What a minibinder needs to bind a ReoY family proteolytic degradation factor

The binder covered a long, partly nonpolar face of a helix near the target's C-terminus, a neighbouring short helix with its flanking loops, and the N-terminal tail. The target was a ReoY family proteolytic degradation factor from Bacillaceae, possibly a single domain of it, and the binder was a three-helix protein of 69 residues. All structures and effects on binding were estimated by computer, and none was measured.

Target sequence: MNPLVTNAEKKRFLEWFLQSYELQKREGAWLLTYIMSDDNLLAKVRFVDEIDAAERSIIMSTKCTDGVSFQFRKGDLQTTDVEKAFYDLRHHPDQILQIKLNYKSAQMCPEYAAVKEDGPMKKQKLTSNGMYALLAEMVLDEAVYQFKKQQLRRKINEALDQRDKERFLQLSEQWLKLVSENE

Starting binder: RPLTDEERALVRYLTEYIQNYLEYRARTGPRRRGGQERFRRNLLADMARIFAEHPGVAEAFARALRRAR

Computed backbone of the complex, before any changes:
């Protein structure tokens, strides 16, 4: 089950995005700020990699990319005019709004990965091959385990360097527990 | 068997994505559990898609998993 993305999460992402990147069209930043200020509208916003033609959408690109600077689409309407998009959002705040942001390193962005909503169900079905999905889970679970070990090893070494015997014993006990649970 | 340039790029992409997840997970606490779960799900979806589209990449990660065990 996919937990819903909260407005707080969406606001944090957009604040980070606007601090980190400059949009090609500055009116797009005004529109994002407006969206952040209206909780009812923000609740309908979905950040996506792939736009579903059935729902209205906005595409925006940052200066670090060569994508379209701004595009609003709703049914047969397609415009690059931010004011027309703003008008539609004001008059139809209850409708889903897809937002696709084009910026450098978007695919590897932790802030985006935490708020991104899945695209069409077809994409999930096509990529949910049981064997490859299982391999992905096994690889990621192993990576989590190795990361925990690495971090705990660093803390143990720090306790030794500081001659903190009590902390060393606490951390060593955590290490043994971690290793035994993964067996 | 050596990886193609495309396969190497995808291995780098997934490796960096995994590292970003691990760091996000470590720097956020249980209060961000929803975000951690969405991050994990999105990462797993990309991994599964890339493995299915590029079996050589899948084999590279499978080989690495076997060595870790």
């Amino acid at each position: 089950m996919n937990p819903l993305v909260t407005n707080a999460e969406k606001k944090r992402f957009l604040e980070w995005f606007l601090q980190s990147y400059e949009l090609q069209k500055r009116e797009g930043a005004w529109l994002l700020t407006y969206i952040m200020s209206d909780d009812n509208l923000l609740a309908k916003v979905r950040f996506v990699d792939e736009i579903d033609a059935a729902e209205r959408s906005i595409i925006m690109s940052t200066k670090c990319t060569d994508g379209v600077s701004f595009q609003f689409r709703k049914g047969d309407l397609q415009t690059t005019d931010v004011e027309k998009a703003f008008y539609d959002l004001r008059h139809h705040p209850d409708q889903i709004l897809q937002i696709k942001l084009n910026y450098k390193s978007a695919q590897m962005c932790p802030e985006y990965a935490a708020v991104k909503e899945d695209g069409p169900m077809k994409k999930q079905k096509l990529t949910s091959n049981g064997m490859y999905a299982l391999l992905a889970e096994m690889v990621l679970d192993e990576a989590v385990y190795q990361f925990k070990k690495q971090q705990l090893r660093r803390k143990i070494n720090e306790a030794l360097d500081q001659r903190d015997k009590e902390r060393f014993l606490q951390l060593s006990e955590q290490w043994l527990k971690l290793v035994s649970e993964n067996e | 068997r050596p990886l193609t340039d495309e396969e190497r790029a995808l291995v780098r992409y997934l490796t960096e994505y995994i590292q970003n997840y691990l760091e996000y997970r470590a720097r956020t606490g249980p209060r961000r559990r929803g975000g951690q779960e969405r991050f994990r799900r999105n990462l797993l979806a990309d991994m599964a898609r890339i493995f299915a589209e590029h079996p050589g990449v899948a084999e590279a990660f499978a080989r690495a998993l076997r060595r870790a065990r």

At the start, binder helix 1 lay against target residues from M108 to F147, helix 2 ran from the target's tail to its Y132, and helix 3 reached target Y132 to E142. Each trial applied its edits to the incumbent, the best design up to that point, and was compared with it. Edits always name binder residues.

Trial 1. The edits were Y21F in helix 1, N42H and D46E in helix 2, and A58I in helix 3. Y21 had rested on target L140, N42 had hydrogen-bonded to the backbone of target A113 and K116, D46 had grazed target Q107, and A58 had touched target Y132. The variant came out ahead in the prediction and became the incumbent. H42 kept the backbone bond to target K116 and added a bond to D118, while I58 reached target L135 as well as Y132. F21 and E46 behaved like their predecessors. The new polar bond and the larger nonpolar side chain may both have helped, but neither was tested alone.

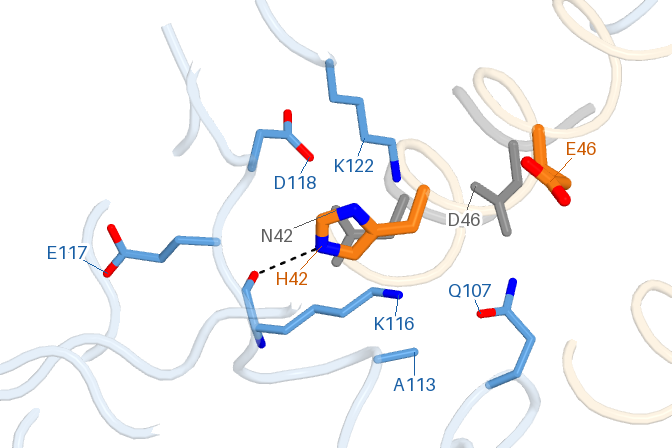
N42H and D46E near target Q107, A113, K116 and D118, with old side chains in gray, new ones in orange and target residues in blue. Here and below, any dashes link polar atoms that lie close in one sampled model; the text follows the consensus of the predictions, so the two can differ.

Trial 2. R32T, in the loop after helix 1, was combined with G35D, R38A and H42R in helix 2. R32 had sat near the like-charged target R12, and G35 had skimmed target E9 and A114. R38 had formed a salt bridge with target E9 and a backbone hydrogen bond with A114, while H42 had held target K116 and D118. The variant was predicted to bind far more weakly. The binder shifted, and R42 took over the bonds to target E9 and A114, leaving its former partners. T32 lost contact, and D35 paired with target R12 but lay near the acidic E9. One arginine probably could not replace two separate anchors.

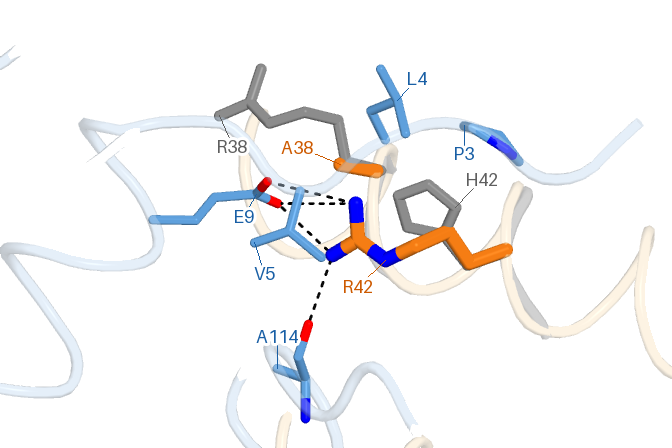
H42R and R38A near target P3, V5, E9 and A114, with the old binder laid onto the new pose.

Trial 3. The single edit F39Y added a hydroxyl to a helix 2 ring that had packed against target P110 and A113. This design came out behind in the prediction. Y39 kept both contacts and gained a hydrogen bond to the backbone of target M108, so the contacts did not explain the loss. An extra hydrogen bond need not be a net gain, because its partners must give up bonds to water.

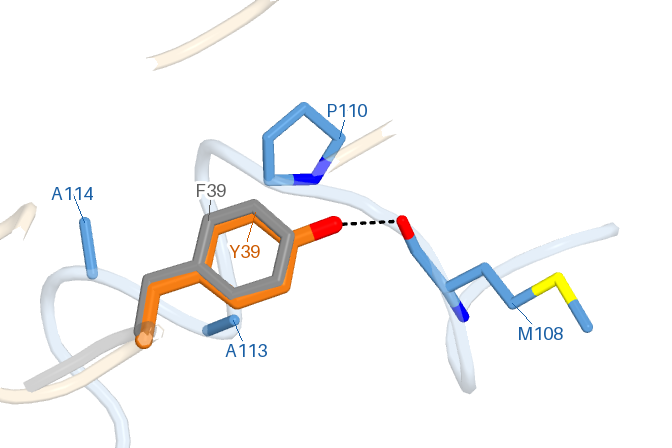
F39Y beside target M108, P110 and A113.

Trial 4. Y17F, N20S and R25L in helix 1 were joined by A45D in helix 2. Y17 had brushed target Q107, M108 and K116, and N20 had bonded to the backbone of target M108. R25 had been close to the like-charged target K148, and A45 had grazed target K122 and L126. The set was expected to reduce affinity. F17 packed on target M108, S20 kept the backbone bond, and L25 met target V144, but D45 found no steady partner. Binder L22, E23 and Y24 each lost some packing, so a looser helix 1 may have outweighed the relief of charge repulsion.

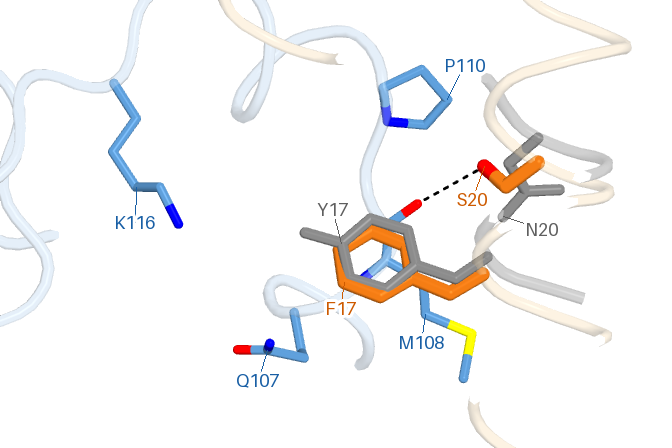
Y17F and N20S near target Q107, M108, P110 and K116.

Trial 5. Y13Q in helix 1, F39Y and R41F in helix 2, and L65W in helix 3 were made together. Y13 had touched target Q107 and M108, and F39 target P110 and A113. R41 had hydrogen-bonded to target N2, and L65 had lain on target V139 and E142. Predicted to bind more tightly, this variant became the incumbent. F41 spread across target N2, D118, K122 and L126, Y39 added packing on target M108 and a backbone-to-backbone bond with A113, and W65 met target A143. Q13 left the interface. Since F39Y had been unfavorable alone, either the other edits supplied the gain or they changed how the tyrosine fitted. The broad contact of F41 was a plausible contributor.

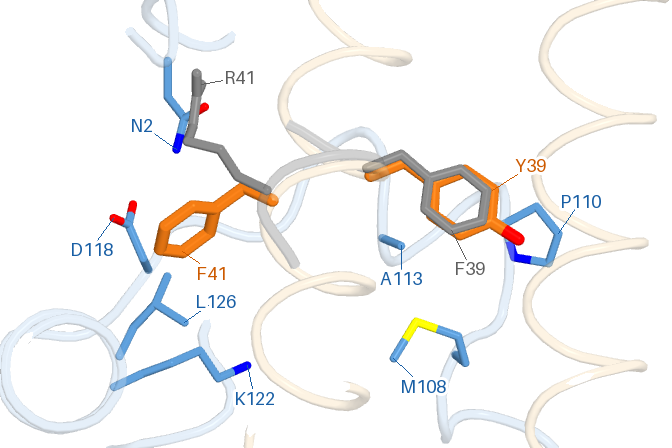
F39Y and R41F among target N2, M108, P110, A113, D118, K122 and L126.

Trial 6. The edits were A26G in helix 1, R38K and Y39F in helix 2, and R69M at the C-terminus. A26 had touched target F147, R38 had linked target E9 with the backbone of P3 and A114, Y39 had covered target M108, P110 and A113, and R69 had rested on target Q146. The design fell far behind in the prediction. K38 kept the bond to target P3 but lost those to E9 and A114. G26 lost contact and F39 gave up target M108 and the backbone bond, although M69 gained packing. Lysine preserves charge but lacks arginine's branched array of hydrogen-bond donors, which may have mattered here.

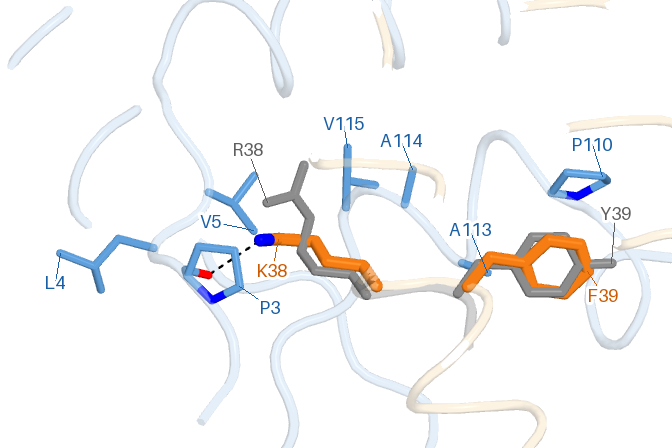
R38K and Y39F near target P3, V5, P110, A113 and A114.

Trial 7. F21W in helix 1 accompanied R40H, F41T and A48I in helix 2. F21 had packed on target L140, and R40 had formed salt bridges with target E137 and D141. F41 had covered the patch around target K122 and L126, and A48 had touched target Y132 and A133. A large drop in affinity was predicted. W21 and I48 both reached additional target residues, but H40 kept only a hydrogen bond to target E137, and T41 merely grazed target N2. Extra bulk elsewhere apparently could not make up for the lost charge pairing and aromatic cover.

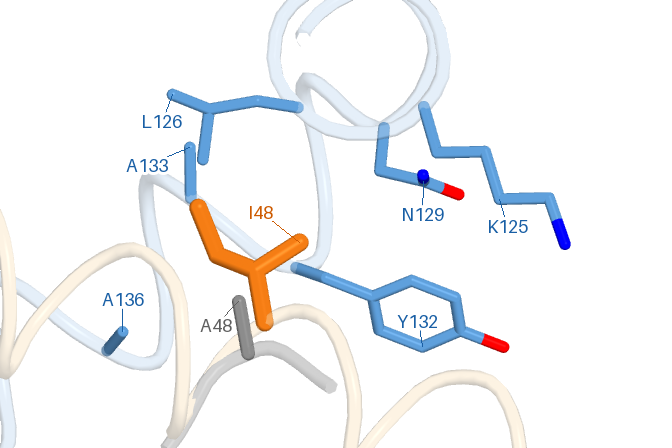
A48I near target L126, N129, Y132 and A133.

Trial 8. G35A, Y39H and F41A in helix 2 were combined with F61M in helix 3. G35 had skimmed target E9 and A114, Y39 had lain on target M108, P110 and A113, F41 had spanned target N2 to L126, and F61 had packed on target V139. This variant was expected to bind much more weakly. A35 touched target A114, but H39 lost target M108, A41 made no lasting contact, and M61 scarcely reached target V139. Replacing these large aromatic rings probably left too much surface uncovered.

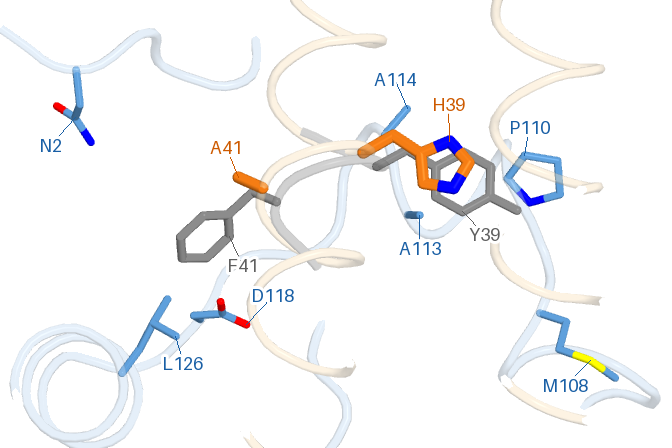
Y39H and F41A near target N2, M108, P110, A113, D118 and L126.

Trial 9. The edits were N20M and L22M in helix 1, with R40Y and L43K in helix 2. N20 had lacked a steady partner, and L22 had packed on target A143, V144 and F147. R40 had paired with target E137 and D141, and L43 had sat between target M108 and L140. The variant came out far behind in the prediction. No reliable placement of the binder emerged, so new contacts could not be read. Removing the salt bridges and putting a charge between nonpolar residues were both plausible causes.

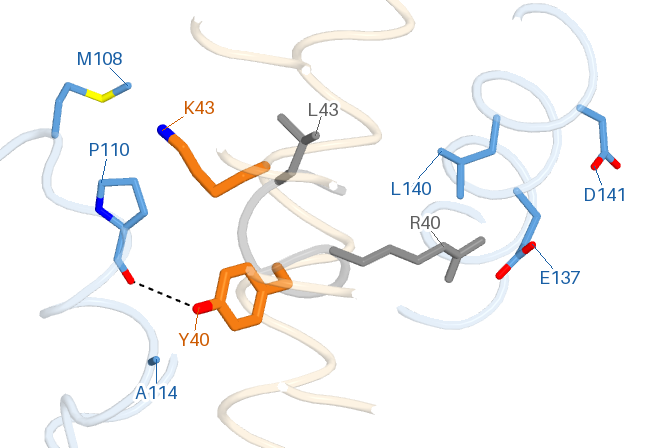
L43K and R40Y with target M108, E137, L140 and D141.

Trial 10. L22F and Y24F in helix 1 came with R40A in helix 2 and A62G in helix 3. L22 had touched target A143, V144 and F147, Y24 target P110 and A114, and R40 the target's acidic E137 and D141. A62 had made no regular contact. Predicted affinity fell sharply, and the binder's position was too uncertain to interpret. Alanine could not have kept the salt bridges, and glycine tends to destabilize helices, though crowding by F22 was also possible.

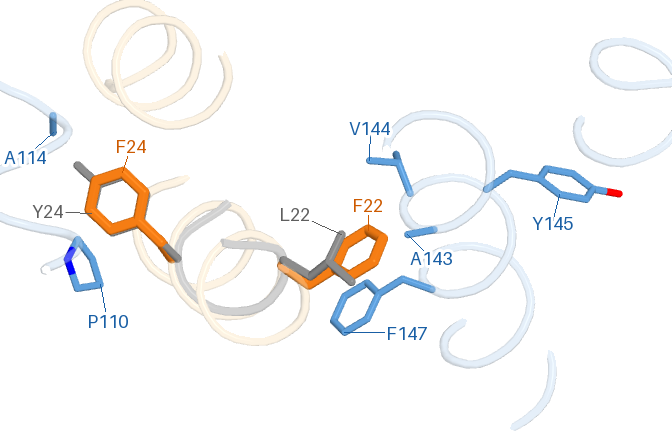
Y24F and L22F near target P110, A114, A143, V144 and F147, with the variant laid onto the earlier design's pose.

Trial 11. Y17F and L22F in helix 1 were made with F41L and L44N in helix 2. Y17 had rested on target M108, L22 on the patch around target V144, and F41 on that around target K122. L44 had packed against target A136, E137 and L140. The design was predicted to bind far more weakly, with no dependable bound arrangement. An amide at position 44 would have been a poor match for this largely nonpolar site, although the other edits may have shared the cost.

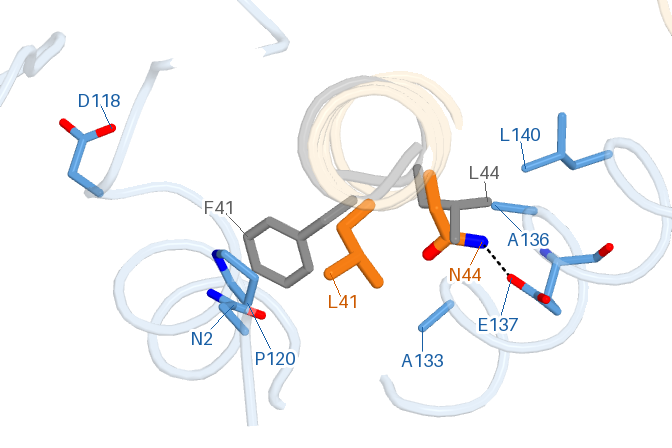
L44N and F41L with target N2, D118, A136, E137 and L140.

Trial 12. L22V alone shortened the helix 1 side chain that had lain against target A143, V144 and F147. Predicted binding was essentially unchanged, and the incumbent stayed. V22 kept the same partners, while neighbouring binder residues E23 and R25 gained packing on target F147 and V144, respectively. The site appeared to accept a smaller branched nonpolar residue.

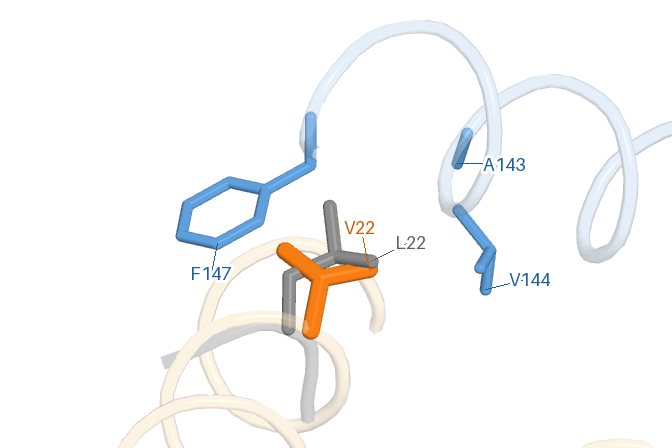
L22V against target A143, V144 and F147.

Trial 13. Y17F alone removed the hydroxyl from a helix 1 ring that had packed on target M108. The variant came out about level in the prediction and was not kept. F17 made the same contact, suggesting that the hydroxyl contributed little and that this edit was unlikely to explain the losses in trials 4 and 11.

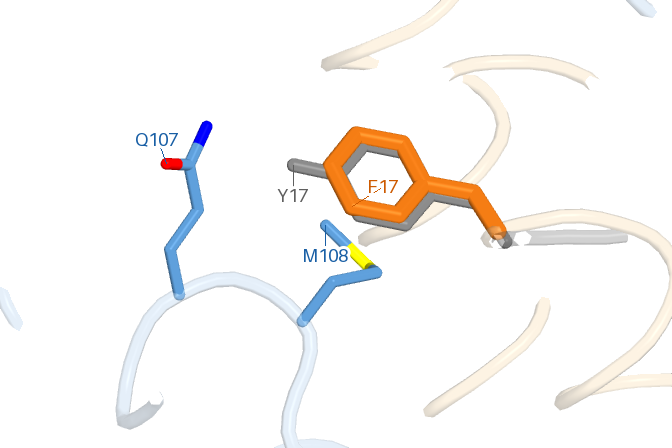
Y17F beside target Q107 and M108.

Trial 14. The edits were A26F in helix 1, F41L and E46F in helix 2, and R69F at the C-terminus. A26 had touched target F147, and F41 target N2, D118, K122 and L126. E46 had by then hydrogen-bonded to target Q107 and packed on M108, and R69 had lain on target Q146. The combination was expected to reduce affinity greatly. F26 added target Q151 and F69 kept target Q146, but L41 only brushed the target and F46 lost contact. Greater hydrophobicity apparently did little where side chains failed to reach a matching surface.

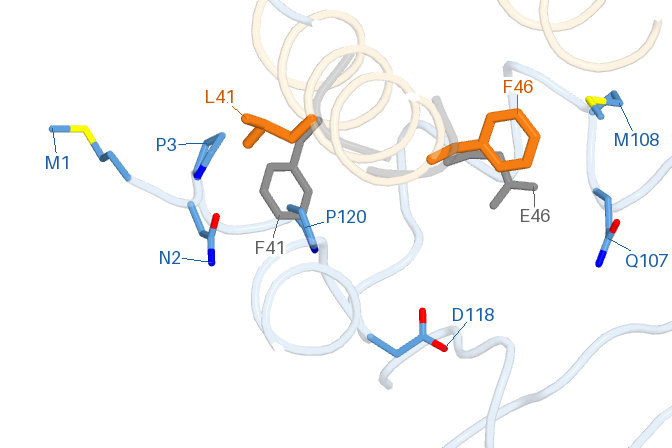
F41L and E46F near target N2, P3, Q107, M108, D118 and P120.

Trial 15. Q19K in helix 1 was combined with R38F, Y39L and L44A in helix 2. Q19 had grazed target F147, R38 had anchored target E9 and the tail, Y39 had covered target M108, P110 and A113, and L44 had packed on target A136, E137 and L140. The variant finished far behind in the prediction. The binder moved, carrying F38 to target Q107, Y112 and K116. L39 stayed near target P110, but A44 hardly reached its old partners and K19 had none. Losing both a polar anchor and central packing probably allowed the shift.

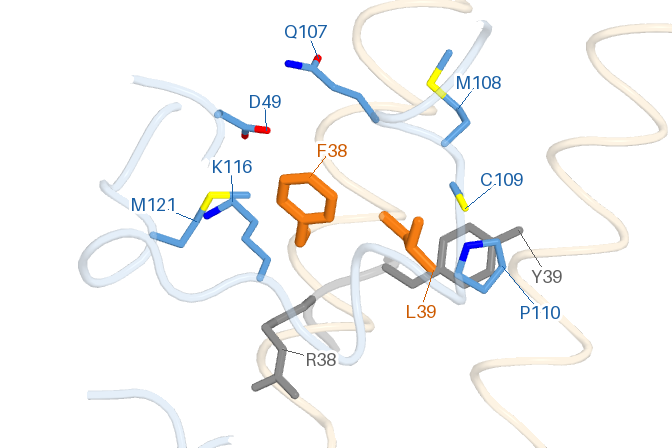
R38F and Y39L near target Q107, M108, C109, P110 and K116.

Trial 16. A68R replaced a helix 3 alanine that had no steady contact with the target in the incumbent. The edit was predicted to enhance affinity and was kept. R68 made no steady contact either, so any benefit was presumably indirect, and the contacts offered no explanation.

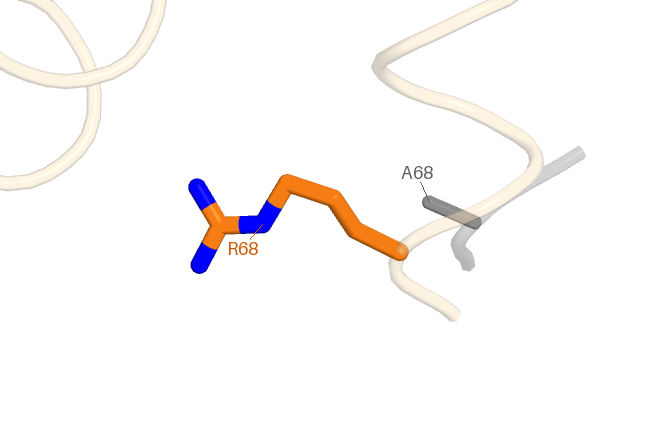
A68R, with no target residue close enough to be drawn.

The best design overall came from trial 16 and carried Y13Q, Y21F, F39Y, R41F, N42H, D46E, A58I, L65W and A68R. It came out far ahead of the starting binder in the prediction, with a confidently modelled interface.

Final binder: RPLTDEERALVRQLTEYIQNFLEYRARTGPRRRGGQERYRFHLLAEMARIFAEHPGVIEAFARAWRRRR

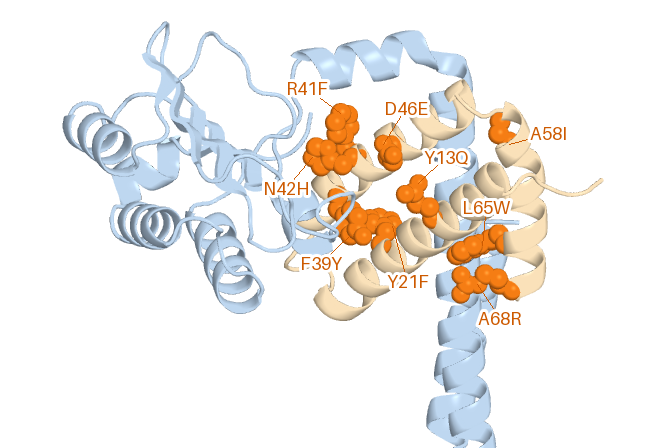
The whole final complex, with the target in pale blue, the binder in pale orange and the side chains that differ from the start as orange spheres.

The predictions favored an interface centred on binder helix 2, although most evidence for individual positions came from grouped edits. They favored arginine at 38 for target E9 and the nearby backbone, arginine at 40 for target E137 and D141, and phenylalanine at 41 over target K122 and L126. Histidine at 42 suited the loop around target K116 and D118, and leucines at 43 and 44 suited the surface around target L140. Position 39 held an aromatic ring against target P110 and A113, with the merit of tyrosine depending on context. Binder F21, L22 and F61 extended the nonpolar cover along the target's long helix. Valine served about as well at 22, as did phenylalanine at 17.

The predictions disfavored combinations that replaced either anchoring arginine, removed the ring at 41, shrank L44, or put polar groups at 43 or 44. Added bulk at the edges did not rescue designs that had given up these central contacts.